Reading a nanobody interface on a plasmid stabilization protein

The target is a plasmid stabilization system protein from Saprospirales, and the chain used here may be only one domain of it. The binder is a nanobody of 119 residues. Every structure and every verdict below comes from computer modelling of the two chains together; nothing has been measured in a laboratory.

Target sequence: MAGKKVEWTANALAMVSDIYDYLEDQAGDDVASDYIDTLLEYGNSLDEKSEHFSFCRHPKLQEKGYRCAQFRKTYVVIYKENALKVSILAVIHVKRSPEIFGDI

Starting nanobody, the first template: QVQLVESGGGLVQAGGSLRLSCAASGYLDDVFLLGWYRQAPGKERELVAGIDVDSGTIYYADSVKGRFTISRDNAKNTVYLQMNSLKPEDTAVYYCAALALEVRPVKYWGQGTQVTVSS

Predicted complex (target, then binder):
Amino acid sequence: MAGKKVEWTANALAMVSDIYDYLEDQAGDDVASDYIDTLLEYGNSLDEKSEHFSFCRHPKLQEKGYRCAQFRKTYVVIYKENALKVSILAVIHVKRSPEIFGDI
Amino acid sequence: QVQLVESGGGLVQAGGSLRLSCAASGYLDDVFLLGWYRQAPGKERELVAGIDVDSGTIYYADSVKGRFTISRDNAKNTVYLQMNSLKPEDTAVYYCAALALEVRPVKYWGQGTQVTVSS
């Protein structure tokens, strides 16, 4: 089998849950569920695509060897990977202050 | 800032049709969903139809499926709602809305256009 194991940290899942809660409140379950399913599918596609994305540009994330995959133009999926697995660490709005990236 | 301008409302007999238009302008880069809500007297606003501007996925309220069609002209940033087989229950103020996924999500509203369906 070609794919790596993809794991989402508790922190990353909490961020996804926050996005779901907002969208459900503003536009209902169908809209929120579709958006989140698409985001999760994007992250889970890193099982085969984990080496396709660049290391993050933020110095502290780059130093840690984290990669950044942009989902649409809205969020960045921050992850680390090795030969066996992908760990998704955070899902952060692309326009958030750069300072928060250093704490991941 | 997003500005939304609706047109096309009016009075129509049951079984009739109307077409609503909404011109969107301003900073649209963060807009995720563009569409229509409605508010009948004494009720909360509800999503009638919406388009995910990235995927093109279309959403309808169950009460309008098969009767209403939402479409978008990307070149003009205009969204249309074709309303067929109108019922008195469709009587409401219809609002164009844009849901933007800014750092703090924001929903923008038009001023609304009245649709009245008589028996």
């Amino acid at each position: 089998m070609a794919g790596k194991k993809v794991e989402w940290t508790a922190n990353a899942l909490a961020m996804v849950s926050d996005i779901y809660d907002y969208l459900e409140d503003q536009a209902g379950d169908d809209v929120a569920s579709d958006y989140i399913d698409t985001l999760l599918e994007y992250g889970n596609s890193l099982d085969e695509k984990s080496e396709h994305f660049s290391f993050c540009r933020h110095p502290k994330l780059q130093e840690k060897g984290y990669r950044c995959a942009q989902f649409r133009k809205t969020y960045v999926v921050i992850y680390k990977e090795n030969a066996l697995k992908v760990s998704i660490l955070a899902v952060i709005h692309v326009k958030r202050s750069p300072e928060i990236f250093g704490d991941i | 800032q997003v500005q939304l301008v609706e047109s096309g409302g009016g009075l129509v007999q049951a079984g009739g049709s109307l077409r609503l238009s909404c011109a969107a302008s301003g900073y649209l880069d963060d807009v995720f969903l563009l569409g229509w809500y409605r508010q009948a007297p004494g009720k909360e606003r509800e999503l009638v139809a919406g388009i995910d501007v990235d995927s093109g996925t279309i959403y309808y309220a169950d009460s309008v499926k098969g009767r209403f069609t939402i479409s978008r002209d990307n070149a003009k940033n205009t969204v249309y709602l074709q309303m067929n087989s109108l019922k008195p229950e469709d009587t409401a103020v219809y609002y164009c809305a844009a849901l933007a996924l800014e750092v703090r999500p924001v929903k923008y509203w038009g001023q609304g256009t009245q649709v009245t369906v008589s028996s």

Both chains are numbered sequentially from their first residue. The site on the target has a greasy, aromatic middle made by Tyr22, Leu23, Val31 and Tyr35, with Tyr75 and His93 on neighbouring strands. Around it lie acidic Asp30 and Asp34, polar Gln26, and basic Arg72, Lys73, Lys95 and Arg96.

In the starting model, the binder's CDR1 places Phe32 against the greasy middle and Asp30 beside the target's Lys95. CDR2 brings Asp52 and Asp54 to Arg72, and Tyr59 to Asp34. CDR3 lays Leu99, Leu101, Val103 and Pro105 across the target, with Lys107 at Gln26. Each candidate below changes two binder residues of the current template, and a candidate predicted to be better becomes the next template.

Should I expect L101I/P105L to leave binding to the target intact, or change it? In the template, Leu101 sits against the target's Tyr22, Tyr35 and Thr74, while Pro105 rests on Tyr22. The prediction is a change for the worse, so the template stays. Ile101 keeps its backbone hydrogen bond to His93 but loses Tyr22. Leu105 gains Leu23 and Gln26, yet the binder's Tyr27 loses its hydrogen bond to Lys95. Perhaps the branched Ile101 fills the greasy middle less well, though the pair can't be separated.

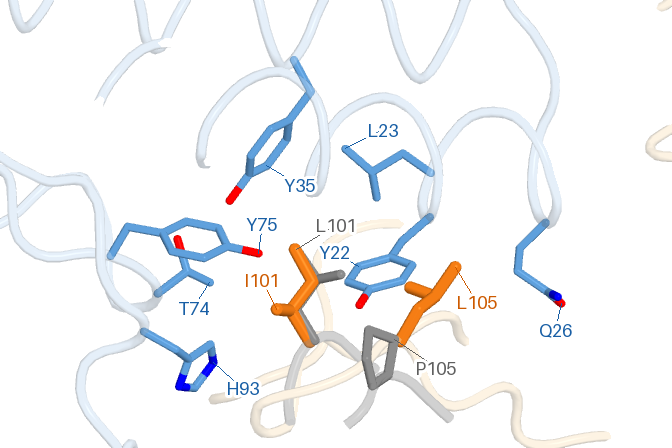
L101I/P105L near the target's Tyr22, Leu23, Gln26, Tyr35, Thr74, Tyr75 and His93, with the old side chains gray, the new ones orange and the target's residues blue. Throughout, dashed lines are the polar contacts of just the one model drawn; only those that persist from model to model count as bonds in the text.

Is F32I/P105W harmful or helpful to the complex with the target? Phe32 lies against the target's Leu23, Val31 and Tyr35, and Pro105 against Tyr22. Harmful, and by a wide margin, according to the prediction; the template is kept. Ile32 retains only Tyr35 and adds Thr74. Trp105 gains Leu23 and Tyr75, including a hydrogen bond to Tyr75, but the binder's Val103 lets go of His93 and Lys95. The bulky Trp105 may disturb its neighbours, at a cost its own contacts don't repay.

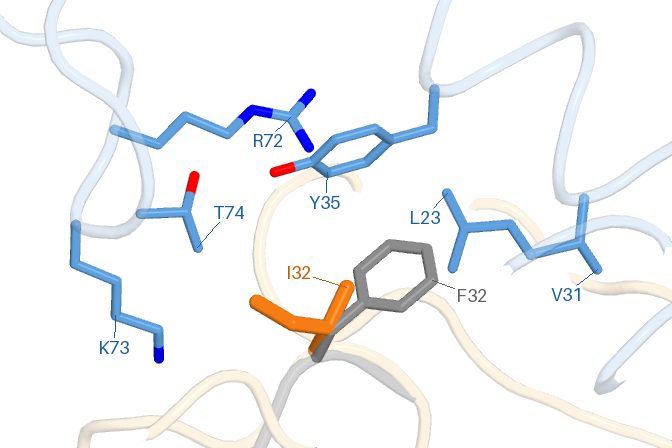
F32I beside the target's Leu23, Val31, Tyr35, Arg72, Lys73 and Thr74.

Would A100F/L101K be a gain or a loss for binding to the target? Ala100 makes only slight contact with the target's Tyr22, whereas Leu101 is buried among Tyr22, Tyr35 and Thr74. A loss, and a large one, is predicted, and the template is unchanged. The model no longer places the binder with confidence, so there are no new contacts to trust. A likely contributor is the charge of Lys101, which suits a greasy spot poorly.

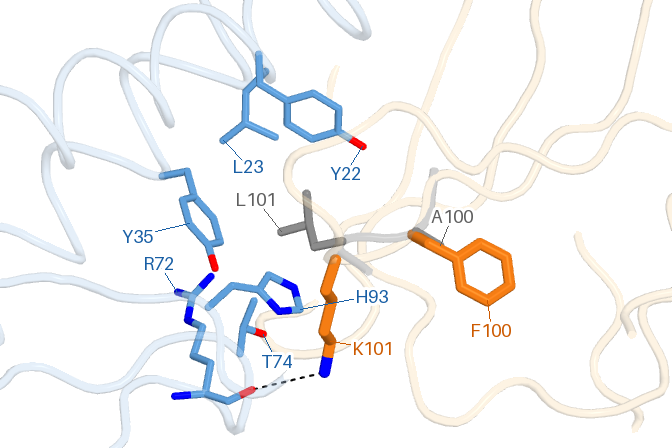
A100F/L101K near the target's Tyr22, Leu23, Tyr35, Arg72, Thr74 and His93.

Does T57R/L99I reduce the binder's affinity for the target? Thr57 only grazes the target's Asp34, and Leu99 leans on Tyr22 and Gln26. No, affinity is predicted to increase, and this candidate becomes the template. Arg57 now forms a salt bridge with Asp34, a natural match of opposite charges. Ile99 touches Tyr22, Leu23, Gln26 and Ala27 only lightly, so the salt bridge is the more visible gain, though the two mutations were not tested apart.

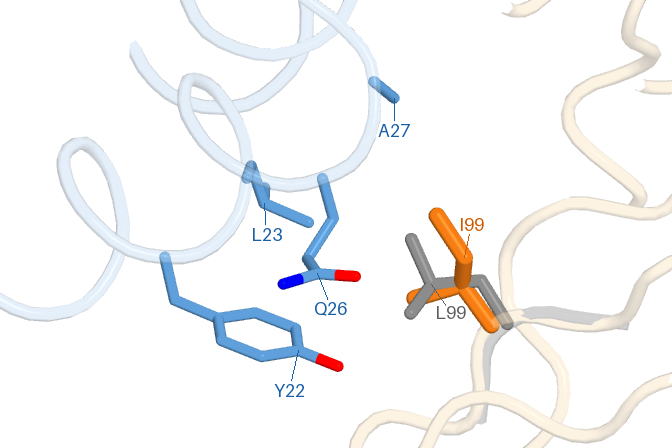
L99I near the target's Tyr22, Leu23, Gln26 and Ala27.

Tell me plainly whether S55D/E102G helps or harms the binder's binding. Ser55 is just within reach of the target's Arg72, and Glu102 offers a backbone hydrogen bond to His93. It helps, by prediction, and the template moves on again. Asp55 makes a salt bridge with Arg72, joining Asp52 and Asp54 there. Gly102 gives up the backbone hydrogen bond, while Leu101 gains Leu23 and loses Thr74. The added negative charge facing a positive one is the likeliest benefit.

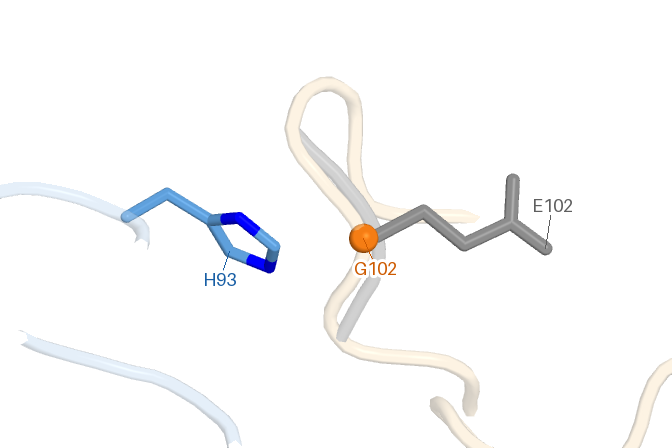
E102G beside the target's His93.

Should I expect D52T/V103I to leave binding to the target intact, or change it? Asp52 has a salt bridge with the target's Arg72, and Val103 lies along His93, Lys95 and Arg96. The models expect a change for the worse, and the template holds. Thr52 has no lasting contact with the target, while Ile103 keeps all three of Val103's partners. Losing a charge opposite Arg72 is the plainest explanation, even though two other acids remain nearby.

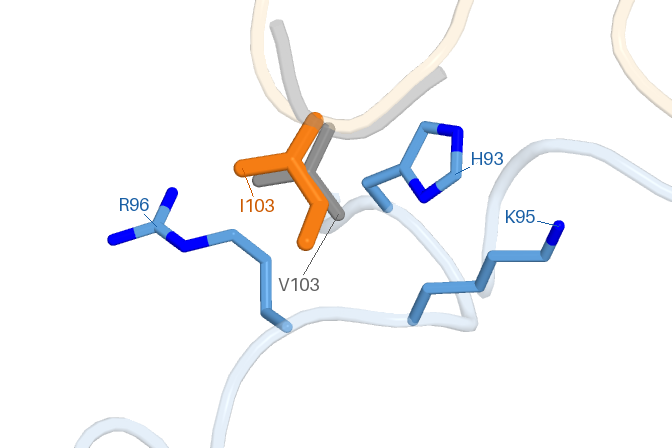
V103I near the target's His93, Lys95 and Arg96.

Is F32L/Y59H harmful or helpful to the complex with the target? Phe32 meets the target's Leu23, Val31 and Tyr35; Tyr59 covers Asp30, Val31 and Asp34 and hydrogen-bonds to Asp34. Harmful, the prediction says, so the template stays. Leu32 gives up Val31, and His59 gives up both Asp30 and the hydrogen bond. The smaller ring of His59 probably covers this patch less fully, but Leu32 may share the blame.

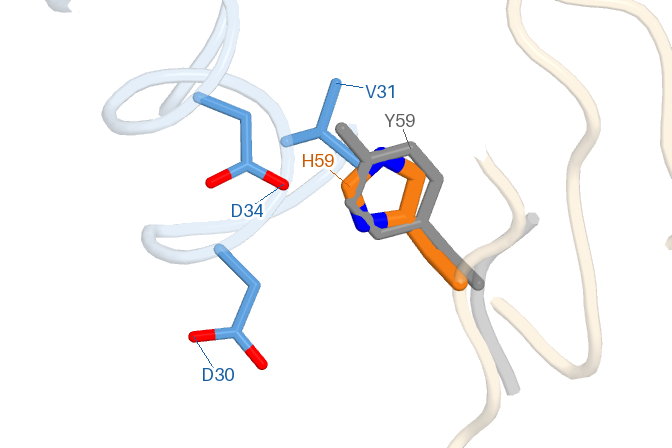
Y59H near the target's Asp30, Val31 and Asp34.

Would D30Q/K107Q be a gain or a loss for binding to the target? Asp30 pairs with the target's Lys95 in a salt bridge. Lys107 lies against Gln26 and hydrogen-bonds to both its backbone and its side chain. A loss is predicted, and the template is retained. Gln30 finds hydrogen bonds to His93 and to the backbone of Lys73, while Gln107 keeps just the side-chain bond to Gln26. New hydrogen bonds may not make up for the missing charge at Lys95.

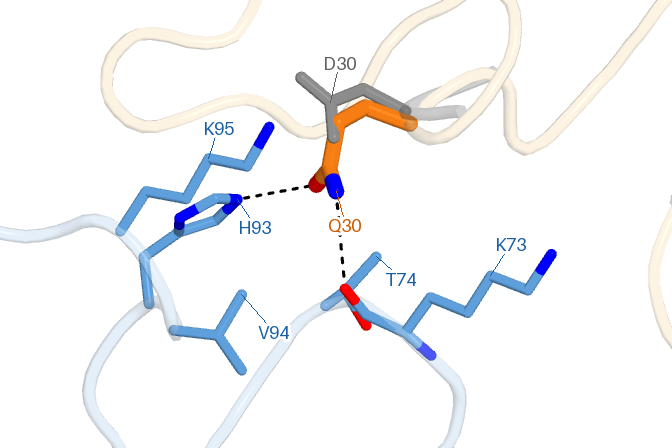
D30Q near the target's Lys73, Thr74, His93, Val94 and Lys95.

Does L101Y/G102Y reduce the binder's affinity for the target? Leu101 sits among the target's Tyr22, Leu23 and Tyr35 with a backbone hydrogen bond to His93, and Gly102 only brushes His93. Yes, affinity is predicted to fall sharply, and the template is unchanged. The binder's placement becomes uncertain, leaving no contacts to interpret. Two large aromatic side chains in a row may simply be too much bulk here.

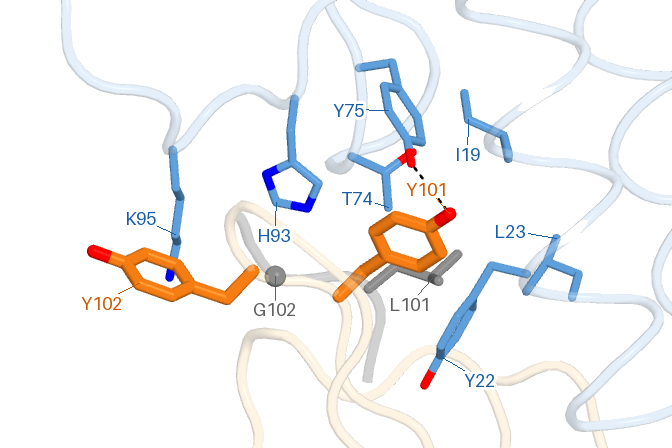
L101Y/G102Y near the target's Ile19, Tyr22, Leu23, Thr74, Tyr75, His93 and Lys95.

Tell me plainly whether D55G/V103T helps or harms the binder's binding. Asp55 has its salt bridge with the target's Arg72, and Val103 lines His93, Lys95 and Arg96. It harms, and badly, in the computed ranking; the template stays. Gly55 scarcely meets Arg72, and Asp54 loses its salt bridge there too. Thr103 holds on to Lys95 alone. Both a lost charge and a more polar residue at 103 could matter.

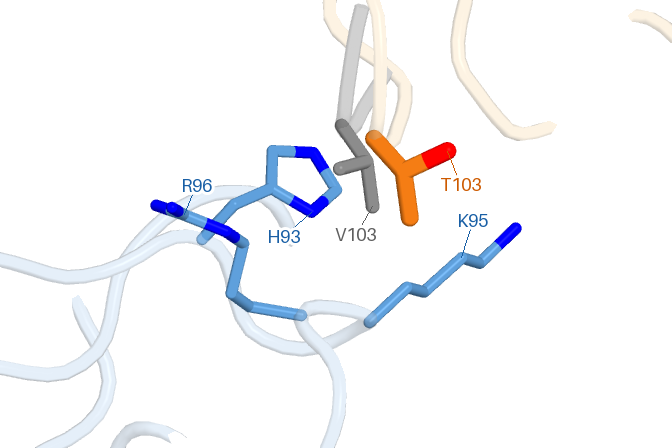
V103T near the target's His93, Lys95 and Arg96.

Should I expect Y59I/G102Y to leave binding to the target intact, or change it? Tyr59 covers the target's Asp30, Val31 and Asp34 and hydrogen-bonds to Asp34, while Gly102 lightly meets His93. A change for the worse, and a large one, is predicted; the template remains. Ile59 still reaches all three residues but cannot make the hydrogen bond. Tyr102 regains a backbone bond to His93, yet Tyr27 loses Lys95 and Arg57 no longer lies against Asp34. The missing hydroxyl is one plausible cause, the bulk of Tyr102 another.

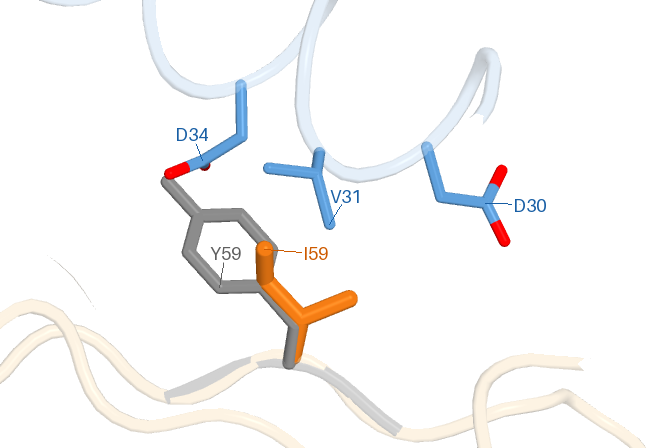
Y59I near the target's Asp30, Val31 and Asp34, with the old binder laid onto the new pose.

Is D29R/I99L harmful or helpful to the complex with the target? Asp29 hardly meets the target's Lys73, and Ile99 rests on Gln26. Harmful, by prediction, and the template is kept. Arg29 comes close to Lys95, where like charges repel. Leu99 touches Tyr22 as well as Gln26, so its contacts show no obvious fault; the repulsion is the likelier problem.

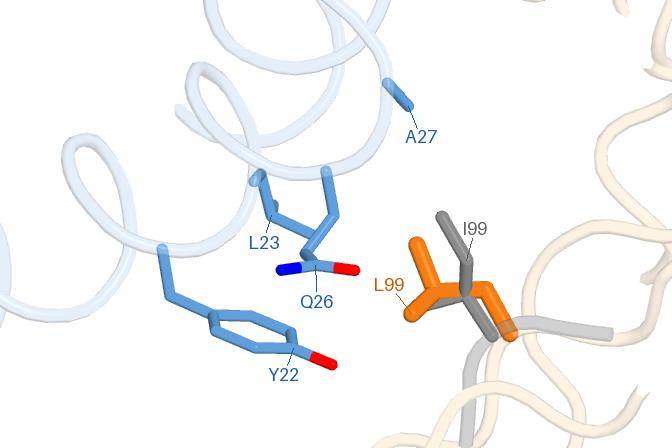
I99L near the target's Tyr22, Leu23, Gln26 and Ala27.

Would D55P/G102T be a gain or a loss for binding to the target? Asp55 is bridged to the target's Arg72, and Gly102 lightly touches His93. A loss is predicted, so the template carries on. Pro55 makes little of Arg72, and the salt bridges from Asp52 and Asp54 disappear as well, leaving a backbone hydrogen bond from Asp54. Thr102 touches His93 as slightly as before. The loss of paired charge around Arg72 probably dominates.

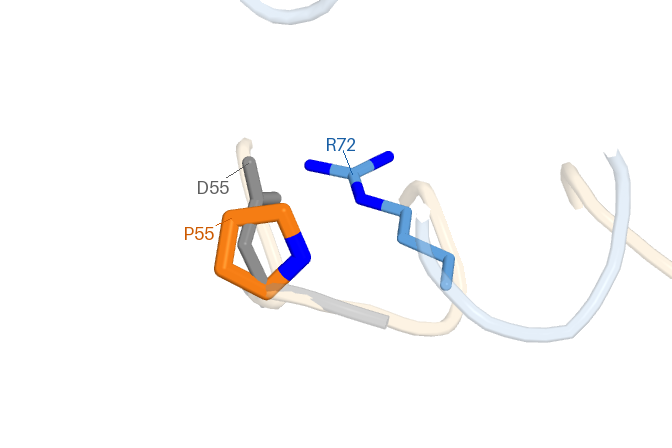
D55P beside the target's Arg72.

Does F32V/K107T reduce the binder's affinity for the target? Phe32 lies on the target's Leu23, Val31 and Tyr35, and Lys107 holds Gln26 through contact and hydrogen bonds. No, affinity is predicted to increase, and this candidate becomes the template. Val32 keeps only Tyr35. Thr107 hydrogen-bonds to Tyr22 and Gln26 through its side chain, and to Tyr22 through its backbone. Asp30 also gains a hydrogen bond to His93, and Leu101 gains Tyr75. The new polar bonds may outweigh the lost ring, but the contacts don't settle which mutation matters.

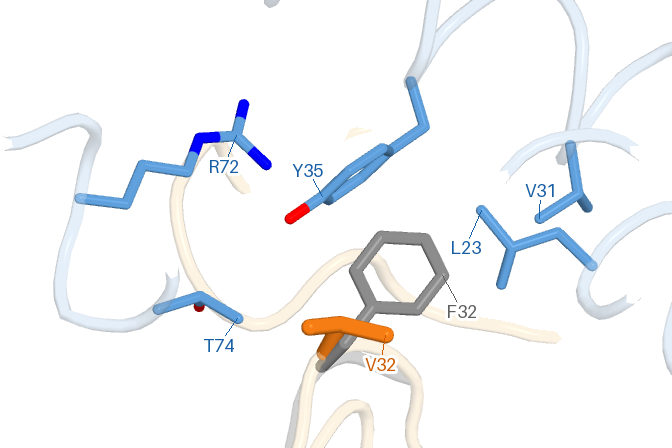
F32V near the target's Leu23, Val31, Tyr35, Arg72 and Thr74.

Tell me plainly whether D52P/I99P helps or harms the binder's binding. Asp52 is in a salt bridge with the target's Arg72, and Ile99 lies on Tyr22 and Gln26. It harms, severely, according to the models, and the template is unchanged. Pro52 has no dependable contact, Asp55 loses its salt bridge to Arg72, and Pro99 keeps only Gln26. Lost charge at Arg72 again offers a reasonable explanation, with Pro99 possibly adding to it.

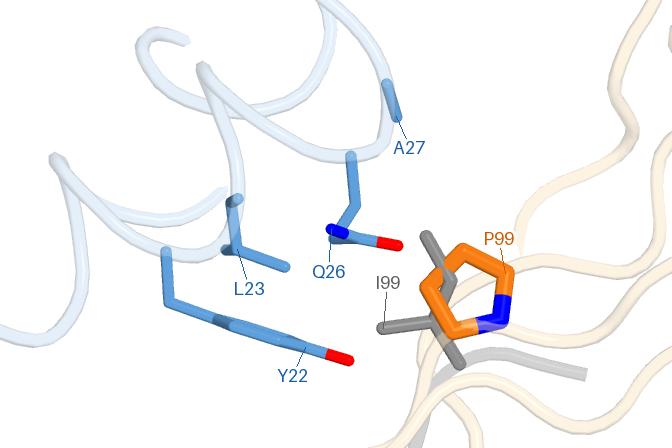
I99P near the target's Tyr22, Leu23, Gln26 and Ala27.

Should I expect D52I/L101F to leave binding to the target intact, or change it? Asp52 bridges to the target's Arg72; Leu101 fits among Tyr22, Leu23, Tyr35 and Tyr75. A change for the worse is expected, and the template stays. Ile52 only skims Val31 and Arg72. Phe101 reaches Ile19, Leu23 and Tyr75 and keeps its backbone bond to His93, but loses Tyr22 and Tyr35, while Val103 loses His93 and Arg96. An uncharged residue at 52 and a larger one at 101 may both cost something.

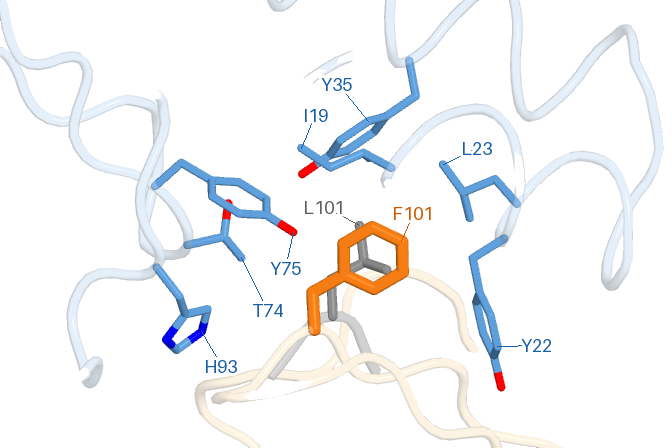
L101F near the target's Ile19, Tyr22, Leu23, Tyr35, Thr74, Tyr75 and His93.

Is D55N/I99A harmful or helpful to the complex with the target? Asp55 has its salt bridge with the target's Arg72, and Ile99 rests on Tyr22 and Gln26. Harmful, and strongly so, by prediction; the template is kept. Asn55, similar in size but uncharged, only grazes Arg72, and the small Ala99 only grazes Tyr22. Missing charge and missing greasy surface are both likely contributors.

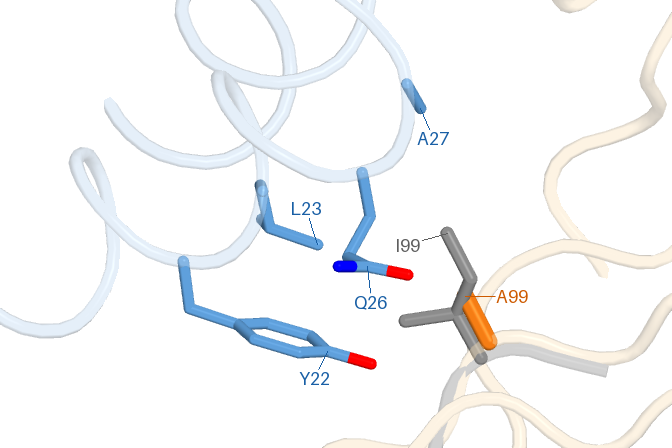
I99A near the target's Tyr22, Leu23, Gln26 and Ala27.

The overall best is therefore the template set by F32V/K107T, which also carries T57R, L99I, S55D and E102G. It is predicted to bind far better than the starting nanobody, and its modelled interface is confident.

Final nanobody: QVQLVESGGGLVQAGGSLRLSCAASGYLDDVVLLGWYRQAPGKERELVAGIDVDDGRIYYADSVKGRFTISRDNAKNTVYLQMNSLKPEDTAVYYCAAIALGVRPVTYWGQGTQVTVSS

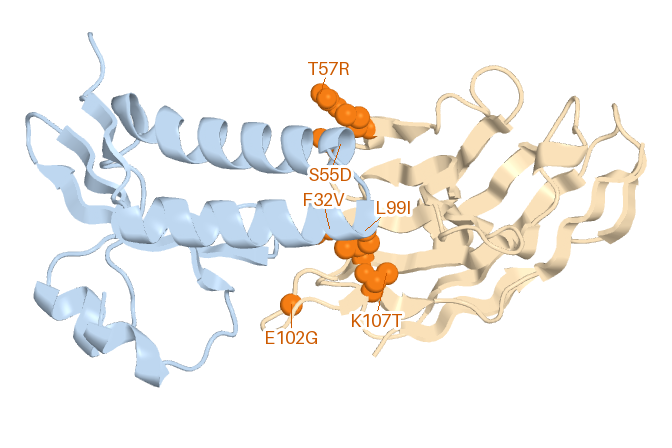
The whole final complex, with the target pale blue, the binder pale orange, and the side chains that differ from the start shown as orange spheres.

What does this target want from a binder? The predictions favor acids facing the target's Arg72, at binder positions 52, 54 and 55. Every uncharged replacement tried at 52, and every one tried at 55 once Asp was there, came out worse, though always beside a second mutation. Near the target's Asp34 they favor Arg57 for its charge and Tyr59 for its ring and hydroxyl. Around Lys95, keep Asp30 and avoid adding positive charge at 29.

In CDR3, Leu101 is the greasy centre: Ile, Lys, Tyr and Phe all fared worse there, each in a pair. Keep Ile99 and Val103 greasy, Pro105 as it is, and position 102 small, since both candidates with Tyr102 fell far behind. Thr107 suits the polar edge at Tyr22 and Gln26. Position 32 is less clear: Val appears in a winning pair, Ile and Leu in losing ones. Because every candidate changed two residues, treat these as leanings to test one mutation at a time.